Designing an antibody against ribosomal protein uS17

An arginine sat on one strand of the target, offering a positive charge beside a patch of leucine, isoleucine and valine. The target was small ribosomal subunit protein uS17 from the Patescibacteria group, or possibly one domain of it, and the binder was an antibody Fv. Every structure and binding effect here was computed rather than measured, and could be mistaken.

Target: MKQVTPQTPAAKPPHRRFSGEVVSVSGQKTVRVKVETIKMHPKYRKQYTTRKHFAVHDEKNAAQVGNVILFEECRPLSKTKRWRLIAVVK

Starting Fv: VH: QVQLVESGPEMRKPGESLKISCKTSGYRFTAFWIAWVRQLPGKGLQWMGIIYPGDSDTRYHPSVQGHVTMSTDSSLTTAYLQWSSLKASDTGIYYCARVLGTRLYPLGLGSWGQGTLVTVSS VL: DIQLTQSPDSLAVSLGERATINCKSSQSLYSERLGENRLAWYQHKSGQPPKLLFFWASYRASGVSDRFSGSGSGTDFTLTIDNLQAEDVALYYCQHVSRDTSNFGQGTKLEIK

Co-folded model of the target and the binder:
Amino acid sequence: MKQVTPQTPAAKPPHRRFSGEVVSVSGQKTVRVKVETIKMHPKYRKQYTTRKHFAVHDEKNAAQVGNVILFEECRPLSKTKRWRLIAVVK
Amino acid sequence: QVQLVESGPEMRKPGESLKISCKTSGYRFTAFWIAWVRQLPGKGLQWMGIIYPGDSDTRYHPSVQGHVTMSTDSSLTTAYLQWSSLKASDTGIYYCARVLGTRLYPLGLGSWGQGTLVTVSS
Amino acid sequence: DIQLTQSPDSLAVSLGERATINCKSSQSLYSERLGENRLAWYQHKSGQPPKLLFFWASYRASGVSDRFSGSGSGTDFTLTIDNLQAEDVALYYCQHVSRDTSNFGQGTKLEIK
């Protein structure tokens, strides 16, 4: 008798993924992307925003400043570039 | 903003040629696949194929292979769908769409043209 | 060649209730390289082009109401519409997404009961 096992959840990607806004296009095939996260400060009980910037590889120069993109971690392409574009979503 | 604007309605007789167009704007044309999808009368959506303008890589659904030709003109940021000899069964609505994702990882058809009605009758 | 079968072909659901549309593929759509299922959902209203609802089965496209949800993995996928509204009347399609041959499901017609 075989037991039917649930499928692997879609939330098991091999690489970390983020979305963020393109704030600049630096050189060919690289965009700088801002990711903002709104957090609640536990002690002061106030919202605050954290910002982190990523250098994202854009092989086909698909993204422009102001676009929102989805990107994922990849093997390092340079010392600072270990992220690649998946999609322009906005 | 991303736009795909298709050429206007066409009426033809069987055996005639036709080339319809999909003019794109608001994004880097060579960086995304363009898909063609049709809807024949009384039928659902049918994927016809995709073309990558950056290198002209073209993939057809077997049901239309050899019957249609897809092409692009990057200087006009325009994709084309072409028949050398139309059939009455080609009557339908033809959509172009920009494929989200990358060349290697298409995700879905994110931006669509308004559709081109093609009518083929005697 | 991957075939998609939707069920039901047609359904009628009362306003404010939940609609459920299923899509079954002839082969697994899970990609171990991506860690995702290569499935998209579309809404097609009369007189309009289709609209992308989800990619990778459960990732919501821009401008899609949170009343919609996509789920499933492997060969079995579900589109769920909570709190059904009159503007949700449409045809719904699933699609397996590929750099090669791709197919849509046959479509599911959603109506208000």
């Amino acid at each position: 008798m075989k037991q039917v096992t649930p499928q692997t959840p879609a939330a098991k990607p091999p690489h970390r993924r983020f979305s963020g806004e393109v704030v600049s296009v630096s050189g060919q095939k690289t965009v700088r992307v801002k990711v903002e996260t709104i957090k609640m400060h536990p002690k002061y009980r106030k919202q605050y925003t954290t910002r982190k910037h990523f250098a994202v590889h854009d092989e086909k120069n698909a993204a422009q400043v102001g676009n929102v993109i989805l990107f994922e971690e990849c093997r390092p392409l340079s010392k600072t570039k270990r992220w690649r574009l998946i999609a322009v979503v906005k | 903003q991303v736009q795909l604007v298709e050429s206007g309605p066409e009426m033809r007789k069987p055996g005639e040629s036709l080339k319809i167009s999909c003019k794109t704007s608001g994004y880097r044309f060579t960086a995304f696949w363009i898909a063609w999808v049709r809807q024949l009368p009384g039928k659902g959506l049918q994927w016809m194929g995709i073309i990558y303008p950056g290198d002209s890589d073209t993939r057809y659904h077997p049901s239309v292979q050899g019957h249609v030709t897809m092409s692009t003109d990057s200087s006009l940021t325009t994709a084309y769908l072409q028949w050398s000899s139309l059939k009455a069964s080609d009557t339908g609505i033809y959509y172009c769409a920009r494929v989200l994702g990358t060349r290697l990882y298409p995700l879905g058809l994110g931006s669509w043209g308004q559709g081109t009605l093609v009518t083929v009758s005697s | 060649d991957i075939q998609l079968t939707q069920s039901p072909d047609s359904l009628a659901v009362s306003l404010g209730e939940r609609a459920t549309i299923n899509c079954k593929s002839s082969q697994s759509l899970y990609s171990e390289r991506l860690g995702e299922n290569r499935l998209a959902w579309y809404q097609h209203k009369s007189g309009q082009p289709p609209k992308l609802l989800f990619f990778w089965a459960s990732y919501r496209a821009s401008g899609v109401s949170d009343r919609f949800s996509g789920s499933g993995s492997g060969t079995d996928f579900t589109l769920t519409i909570d709190n059904l509204q009159a503007e949700d009347v449409a045809l719904y399609y699933c699609q397996h997404v590929s750099r090669d041959t791709s197919n849509f499901g046959q479509g599911t017609k959603l109506e208000i009961k």

Binder residues carry HC or LC for the heavy or light chain, and target residues have no prefix. Numbering runs sequentially along each chain.

At the start, that arginine, R17, formed a salt bridge with LC E36 and a hydrogen bond with the backbone of LC L34, while LC W56 lay against R17, L70 and I86. HC T102 and HC L107, in CDR-H3, covered the strand from L85 to A87. In CDR-H1, HC R28, HC A31 and HC F32 met the loop from K60 to A62, with HC F32 also reaching V88. A script chose the swaps, making each on the best design so far, the baseline.

The first design, HC L100V, was predicted to impair binding. This CDR-H3 leucine had only grazed V88, yet with valine the model could not place the antibody reliably. Valine is shorter and branches next to the backbone, so it may have lacked the reach this spot needed.

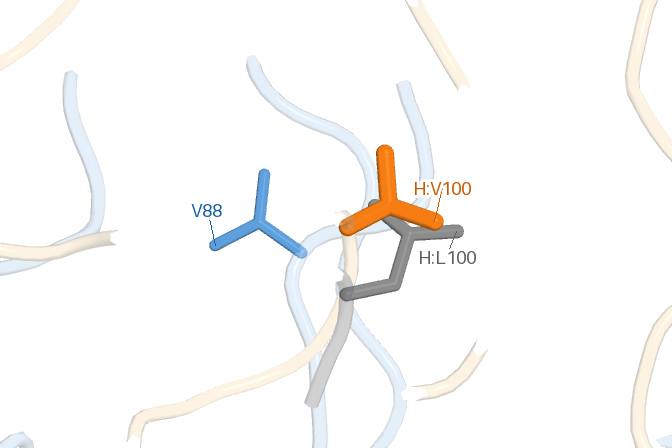
HC L100V beside V88, with the old side chain gray, the new one orange and target residues blue. Dashes in these pictures mark polar contacts in a single prediction; the discussion ignores those that don't recur across predictions.

LC E36Q came out behind in the prediction. The CDR-L1 glutamate had paired with R17, and without it no dependable pose emerged. Glutamine keeps nearly the same shape but drops the negative charge, which suggested that the charge itself mattered.

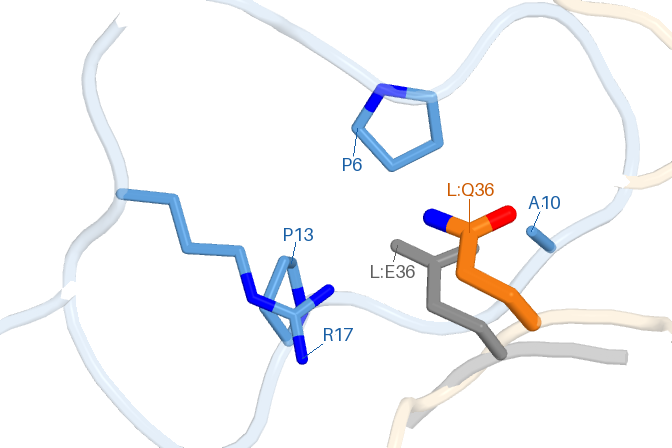
LC E36Q with P6, A10, P13 and R17 of the target.

HC A31F with HC G101Q was far inferior by the score. The alanine had rested against K60 and A62, and the glycine had skimmed I86 and A87. The new complex was too uncertain to read. Both swaps added bulk close to the target, so crowding was plausible, though neither could be blamed alone.

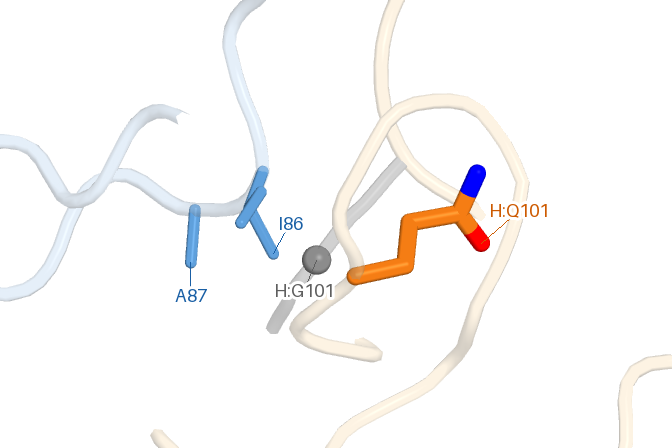
HC G101Q near I86 and A87, with the variant laid onto the earlier pose.

LC S62K was less likely to bind, by the model. The serine, in CDR-L2, had lightly touched K90, and the variant had no settled placement. Putting one lysine near another may have caused repulsion.

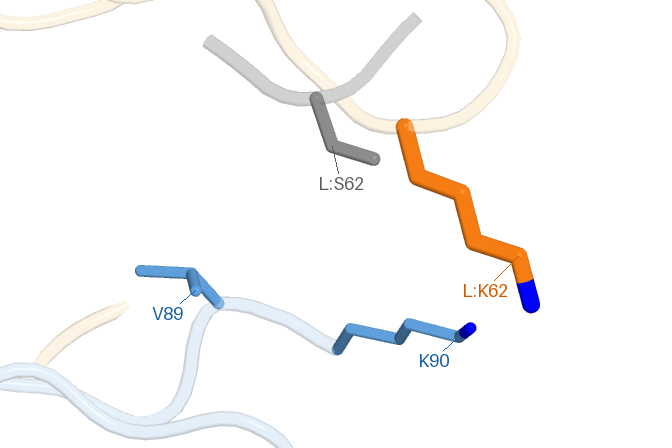
LC S62K beside V89 and K90.

Pairing HC Y52R with LC G35S was predicted to impair binding. The CDR-H2 tyrosine had brushed K60, and the CDR-L1 glycine had lain just within reach of A10, K12, P13 and P14. No reliable pose remained. Arginine might have repelled K60, or serine might have restricted a turn that needed glycine's flexibility.

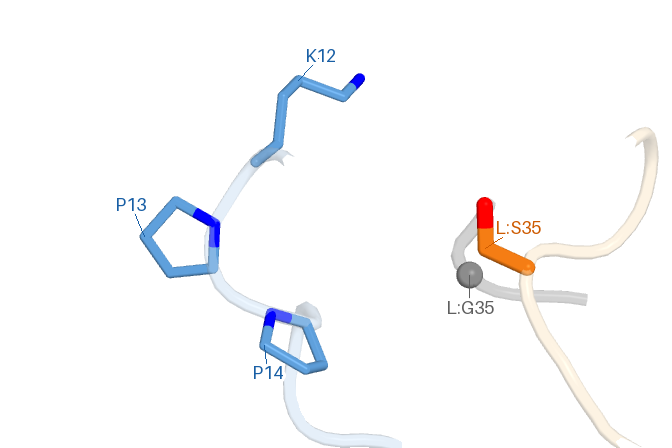
LC G35S near K12, P13 and P14.

HC L107G with LC E36I came out behind. One swap removed the side chain that lay on A87, and the other replaced the acidic partner of R17 with a hydrocarbon. The model lost confidence in the complex. This agreed with the glutamine result, although the missing leucine could also have contributed.

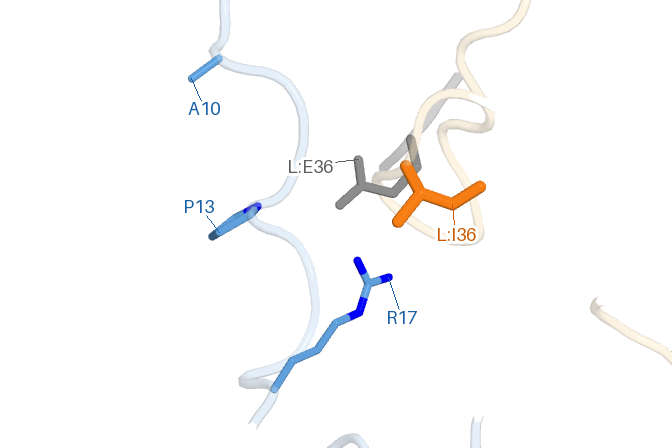
LC E36I with A10, P13 and R17.

HC P106I with LC Y30F was predicted to improve binding. Neither proline nor isoleucine at HC 106 held a steady contact, and LC 30 gave up its faint touches on T8 and K12. The gain appeared next door, where HC Y105 formed a hydrogen bond with R84. Removing the proline may have let CDR-H3 reposition that tyrosine, but the two swaps were never tested apart. Both entered the baseline.

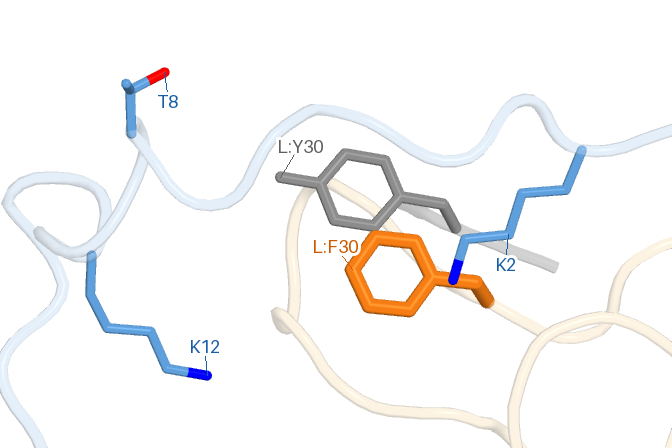
LC Y30F with K2, T8 and K12.

HC R28F with LC W56I was much less likely to bind, by the model. The arginine had leaned on N61 and the tryptophan on L70 and I86, and the variant could not be placed with confidence. Phenylalanine lacks arginine's polar tip, while isoleucine cannot match tryptophan's broad face, so either side of the interface may have suffered.

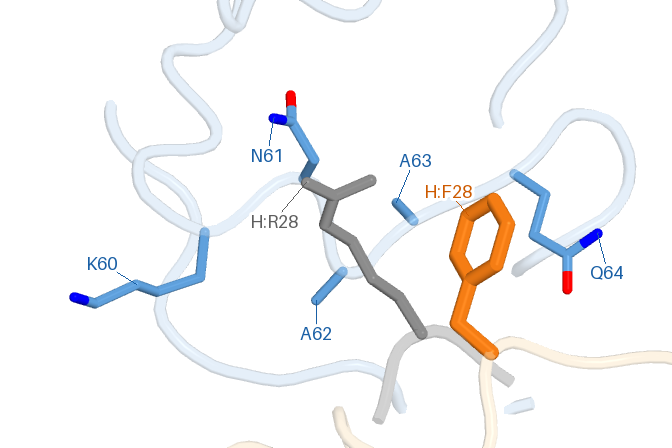
HC R28F beside K60, N61, A62, A63 and Q64.

HC L100W came out about level. Where leucine had only skirted V88 and V89, tryptophan settled against V89. There appeared to be room for a large hydrophobic group, but the closer contact brought no clear benefit, and the baseline kept leucine.

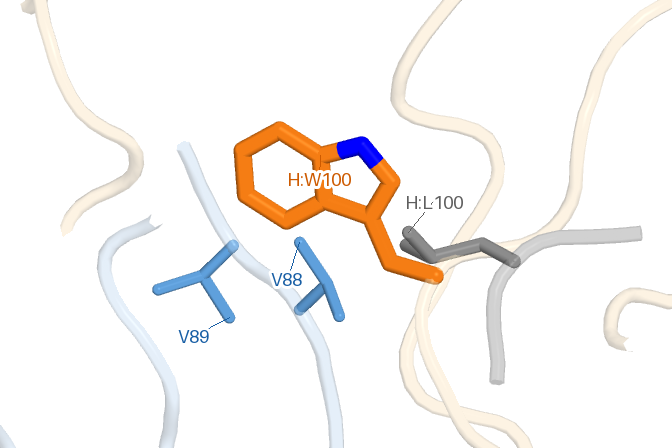
HC L100W beside V88 and V89.

HC L107F with LC G35I came out far behind. Leucine had sat on A87 and glycine had just reached K12, and their replacements left no trustworthy pose. The ring may have been too wide for the strand surface, or the branched isoleucine may have strained CDR-L1. Each position had now featured in two losing designs, always with another swap.

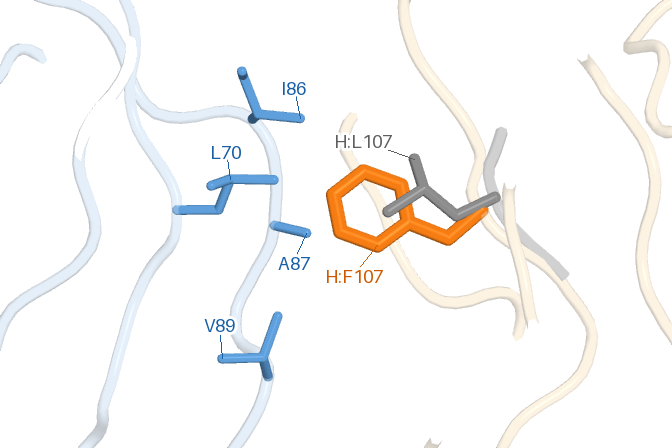
HC L107F near L70, I86, A87 and V89, with the variant laid onto the earlier pose.

HC G26T with HC G101M was inferior by the score. The antibody adopted a different pose. Threonine lost the glycine's slight touch on Q64, while HC 101, formerly near I86 and A87, made a backbone-to-backbone hydrogen bond with K90. As with glutamine earlier, a side chain at HC 101 may not have fitted the original arrangement, though again a second swap clouded the reading.

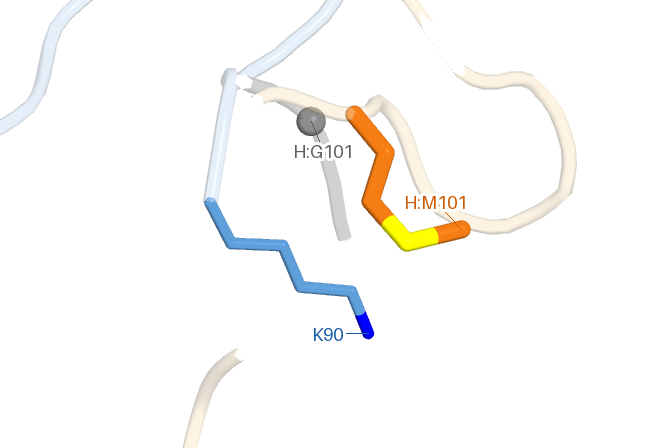
HC G101M near K90, with the old binder laid onto the new pose.

LC E36Y was predicted to impair binding severely. With tyrosine replacing the salt bridge partner of R17, the model found no convincing complex. An aromatic ring can stack against arginine, but that evidently did not compensate here. All three replacements had removed the charge, and the added bulk may have made this one costlier.

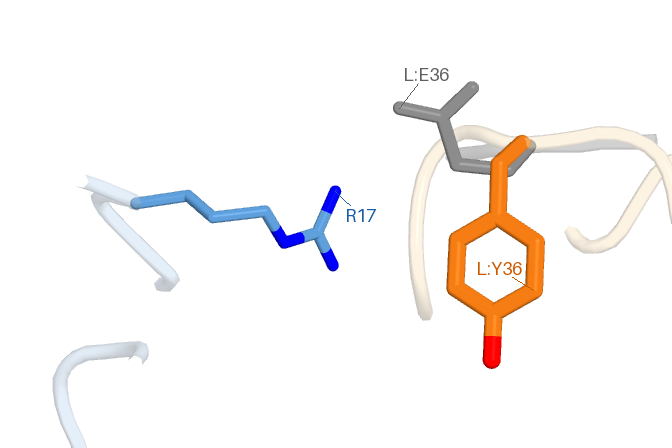
LC E36Y beside R17, with the variant laid onto the earlier pose.

HC R103E was more likely to bind, by the model. The CDR-H3 arginine had scarcely reached K60, whereas glutamate rested against it. No salt bridge was seen, but exchanging a positive charge for a negative one beside a lysine probably helped. HC T102 lost its packing against I86, a cost the design absorbed, and the swap was carried forward.

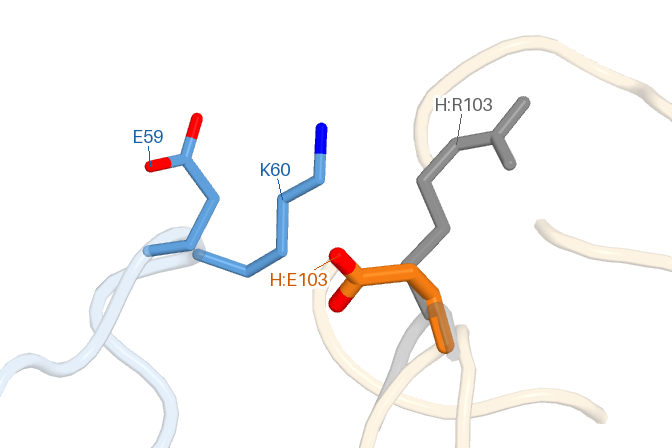
HC R103E with E59 and K60.

HC V99D came out ahead in the prediction. Neither side chain at this position near the base of CDR-H3 kept a steady hold on the target, but the surroundings changed. HC L100 gained a backbone-to-backbone hydrogen bond with V88, HC E103 reached E59, and HC L107 regained contact with A87, which had lapsed along the way. LC R33 also no longer sat close to the like-charged R84. The aspartate seemed to act indirectly, perhaps by reshaping the loop, and it joined the baseline.

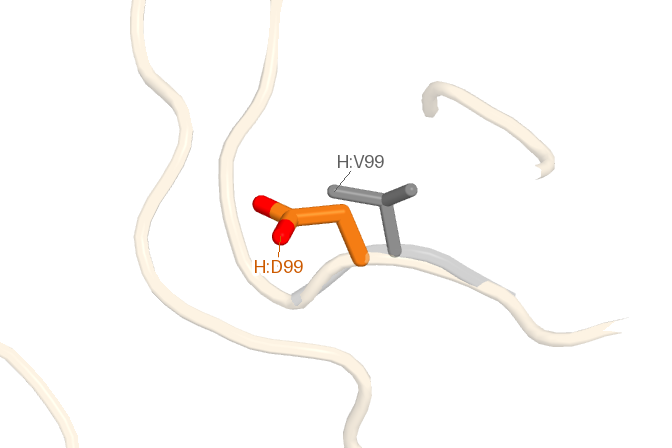
HC V99D, with no target residue close enough to be drawn.

HC L100A was inferior by the score. Alanine preserved the backbone bond to V88 but lost the packing that leucine now made against V89. Farther away, LC S58 lost its contact with P6 and its hydrogen bonds to Q7 and T8. Together with valine and tryptophan, this suggested that HC 100 needed at least leucine's reach.

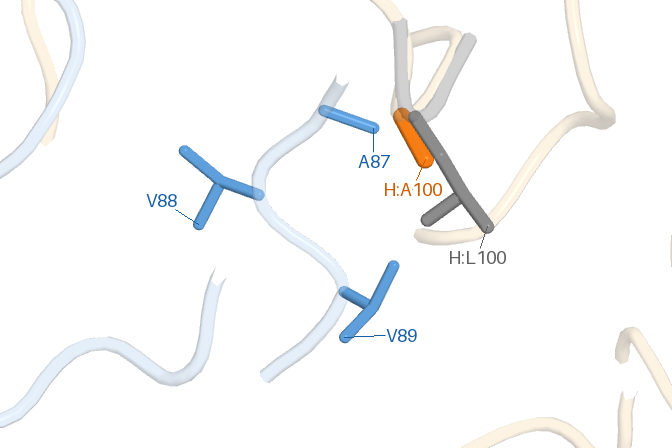
HC L100A with A87, V88 and V89.

HC Y105T was far less likely to bind, by the model. By now the tyrosine hydrogen-bonded to both E72 and R84 while lying against I86, and with threonine the pose became uncertain. Threonine also has a hydroxyl, but it was probably too short to reach those partners and had no ring to cover the isoleucine.

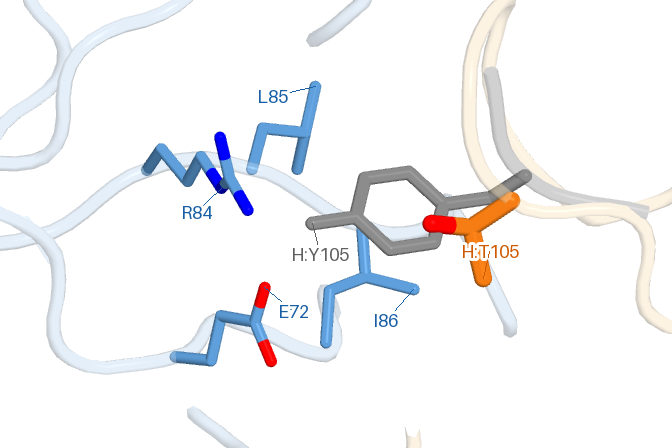
HC Y105T near E72, R84, L85 and I86, with the variant laid onto the earlier pose.

HC Y52I left predicted binding about unchanged. The faint touch on K60 disappeared, as did the hydrogen bond from LC S58 to the backbone of T8, and neither seemed essential. The earlier setback involving HC Y52R therefore probably came from the arginine or the accompanying swap, rather than from losing tyrosine. The baseline stayed as it was.

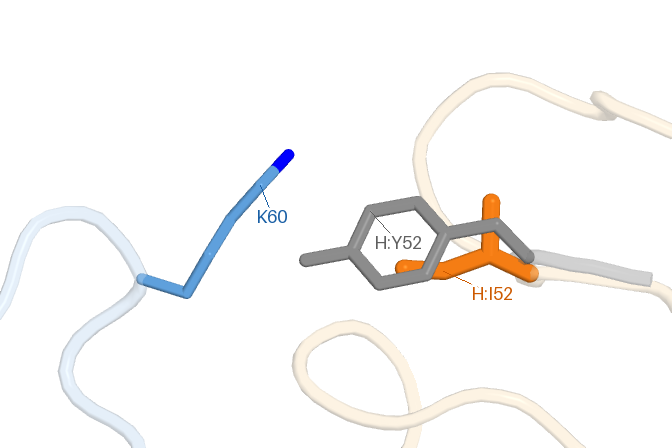
HC Y52I near K60.

The best design overall carried HC V99D, HC R103E, HC P106I and LC Y30F. It was far superior to the start by the score, and its interface was modelled with confidence.

Final Fv: VH: QVQLVESGPEMRKPGESLKISCKTSGYRFTAFWIAWVRQLPGKGLQWMGIIYPGDSDTRYHPSVQGHVTMSTDSSLTTAYLQWSSLKASDTGIYYCARDLGTELYILGLGSWGQGTLVTVSS VL: DIQLTQSPDSLAVSLGERATINCKSSQSLFSERLGENRLAWYQHKSGQPPKLLFFWASYRASGVSDRFSGSGSGTDFTLTIDNLQAEDVALYYCQHVSRDTSNFGQGTKLEIK

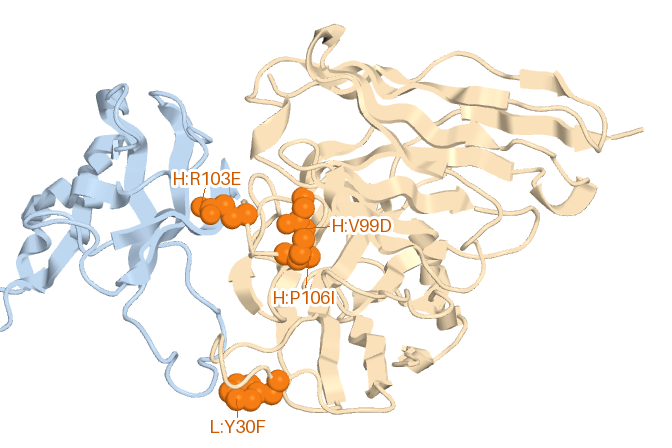
The whole final complex, with the target pale blue, the binder pale orange and the side chains that differ from the start as orange spheres.

For this target, the predictions favored a binder that met both the charges and the hydrophobic strand. The clearest preferences were glutamate at LC 36 for R17, tyrosine at HC 105 for E72, R84 and I86, and a hydrophobic side chain at least as long as leucine at HC 100 for V89. Acidic residues were favored at HC 103, beside K60, and at HC 99, away from direct contact. CDR-H3 also held the strand through backbone bonds from HC T102 to I86 and HC L100 to V88.

Around that core, LC W56 covered R17, L70 and I86, HC L107 covered I86 and A87, and HC R28 bonded to the backbone of N61. These looked worth keeping, though they were only changed in pairs. CDR-L2 lay along the target's N-terminal stretch from V4 to T8, and LC F30 ended up against A11.

The predictions argued against removing the charge at LC 36, shortening HC 100 or HC 105, and placing positive side chains near K60 or K90. More tentatively, they favored leaving HC A31, HC G101 and LC G35 small.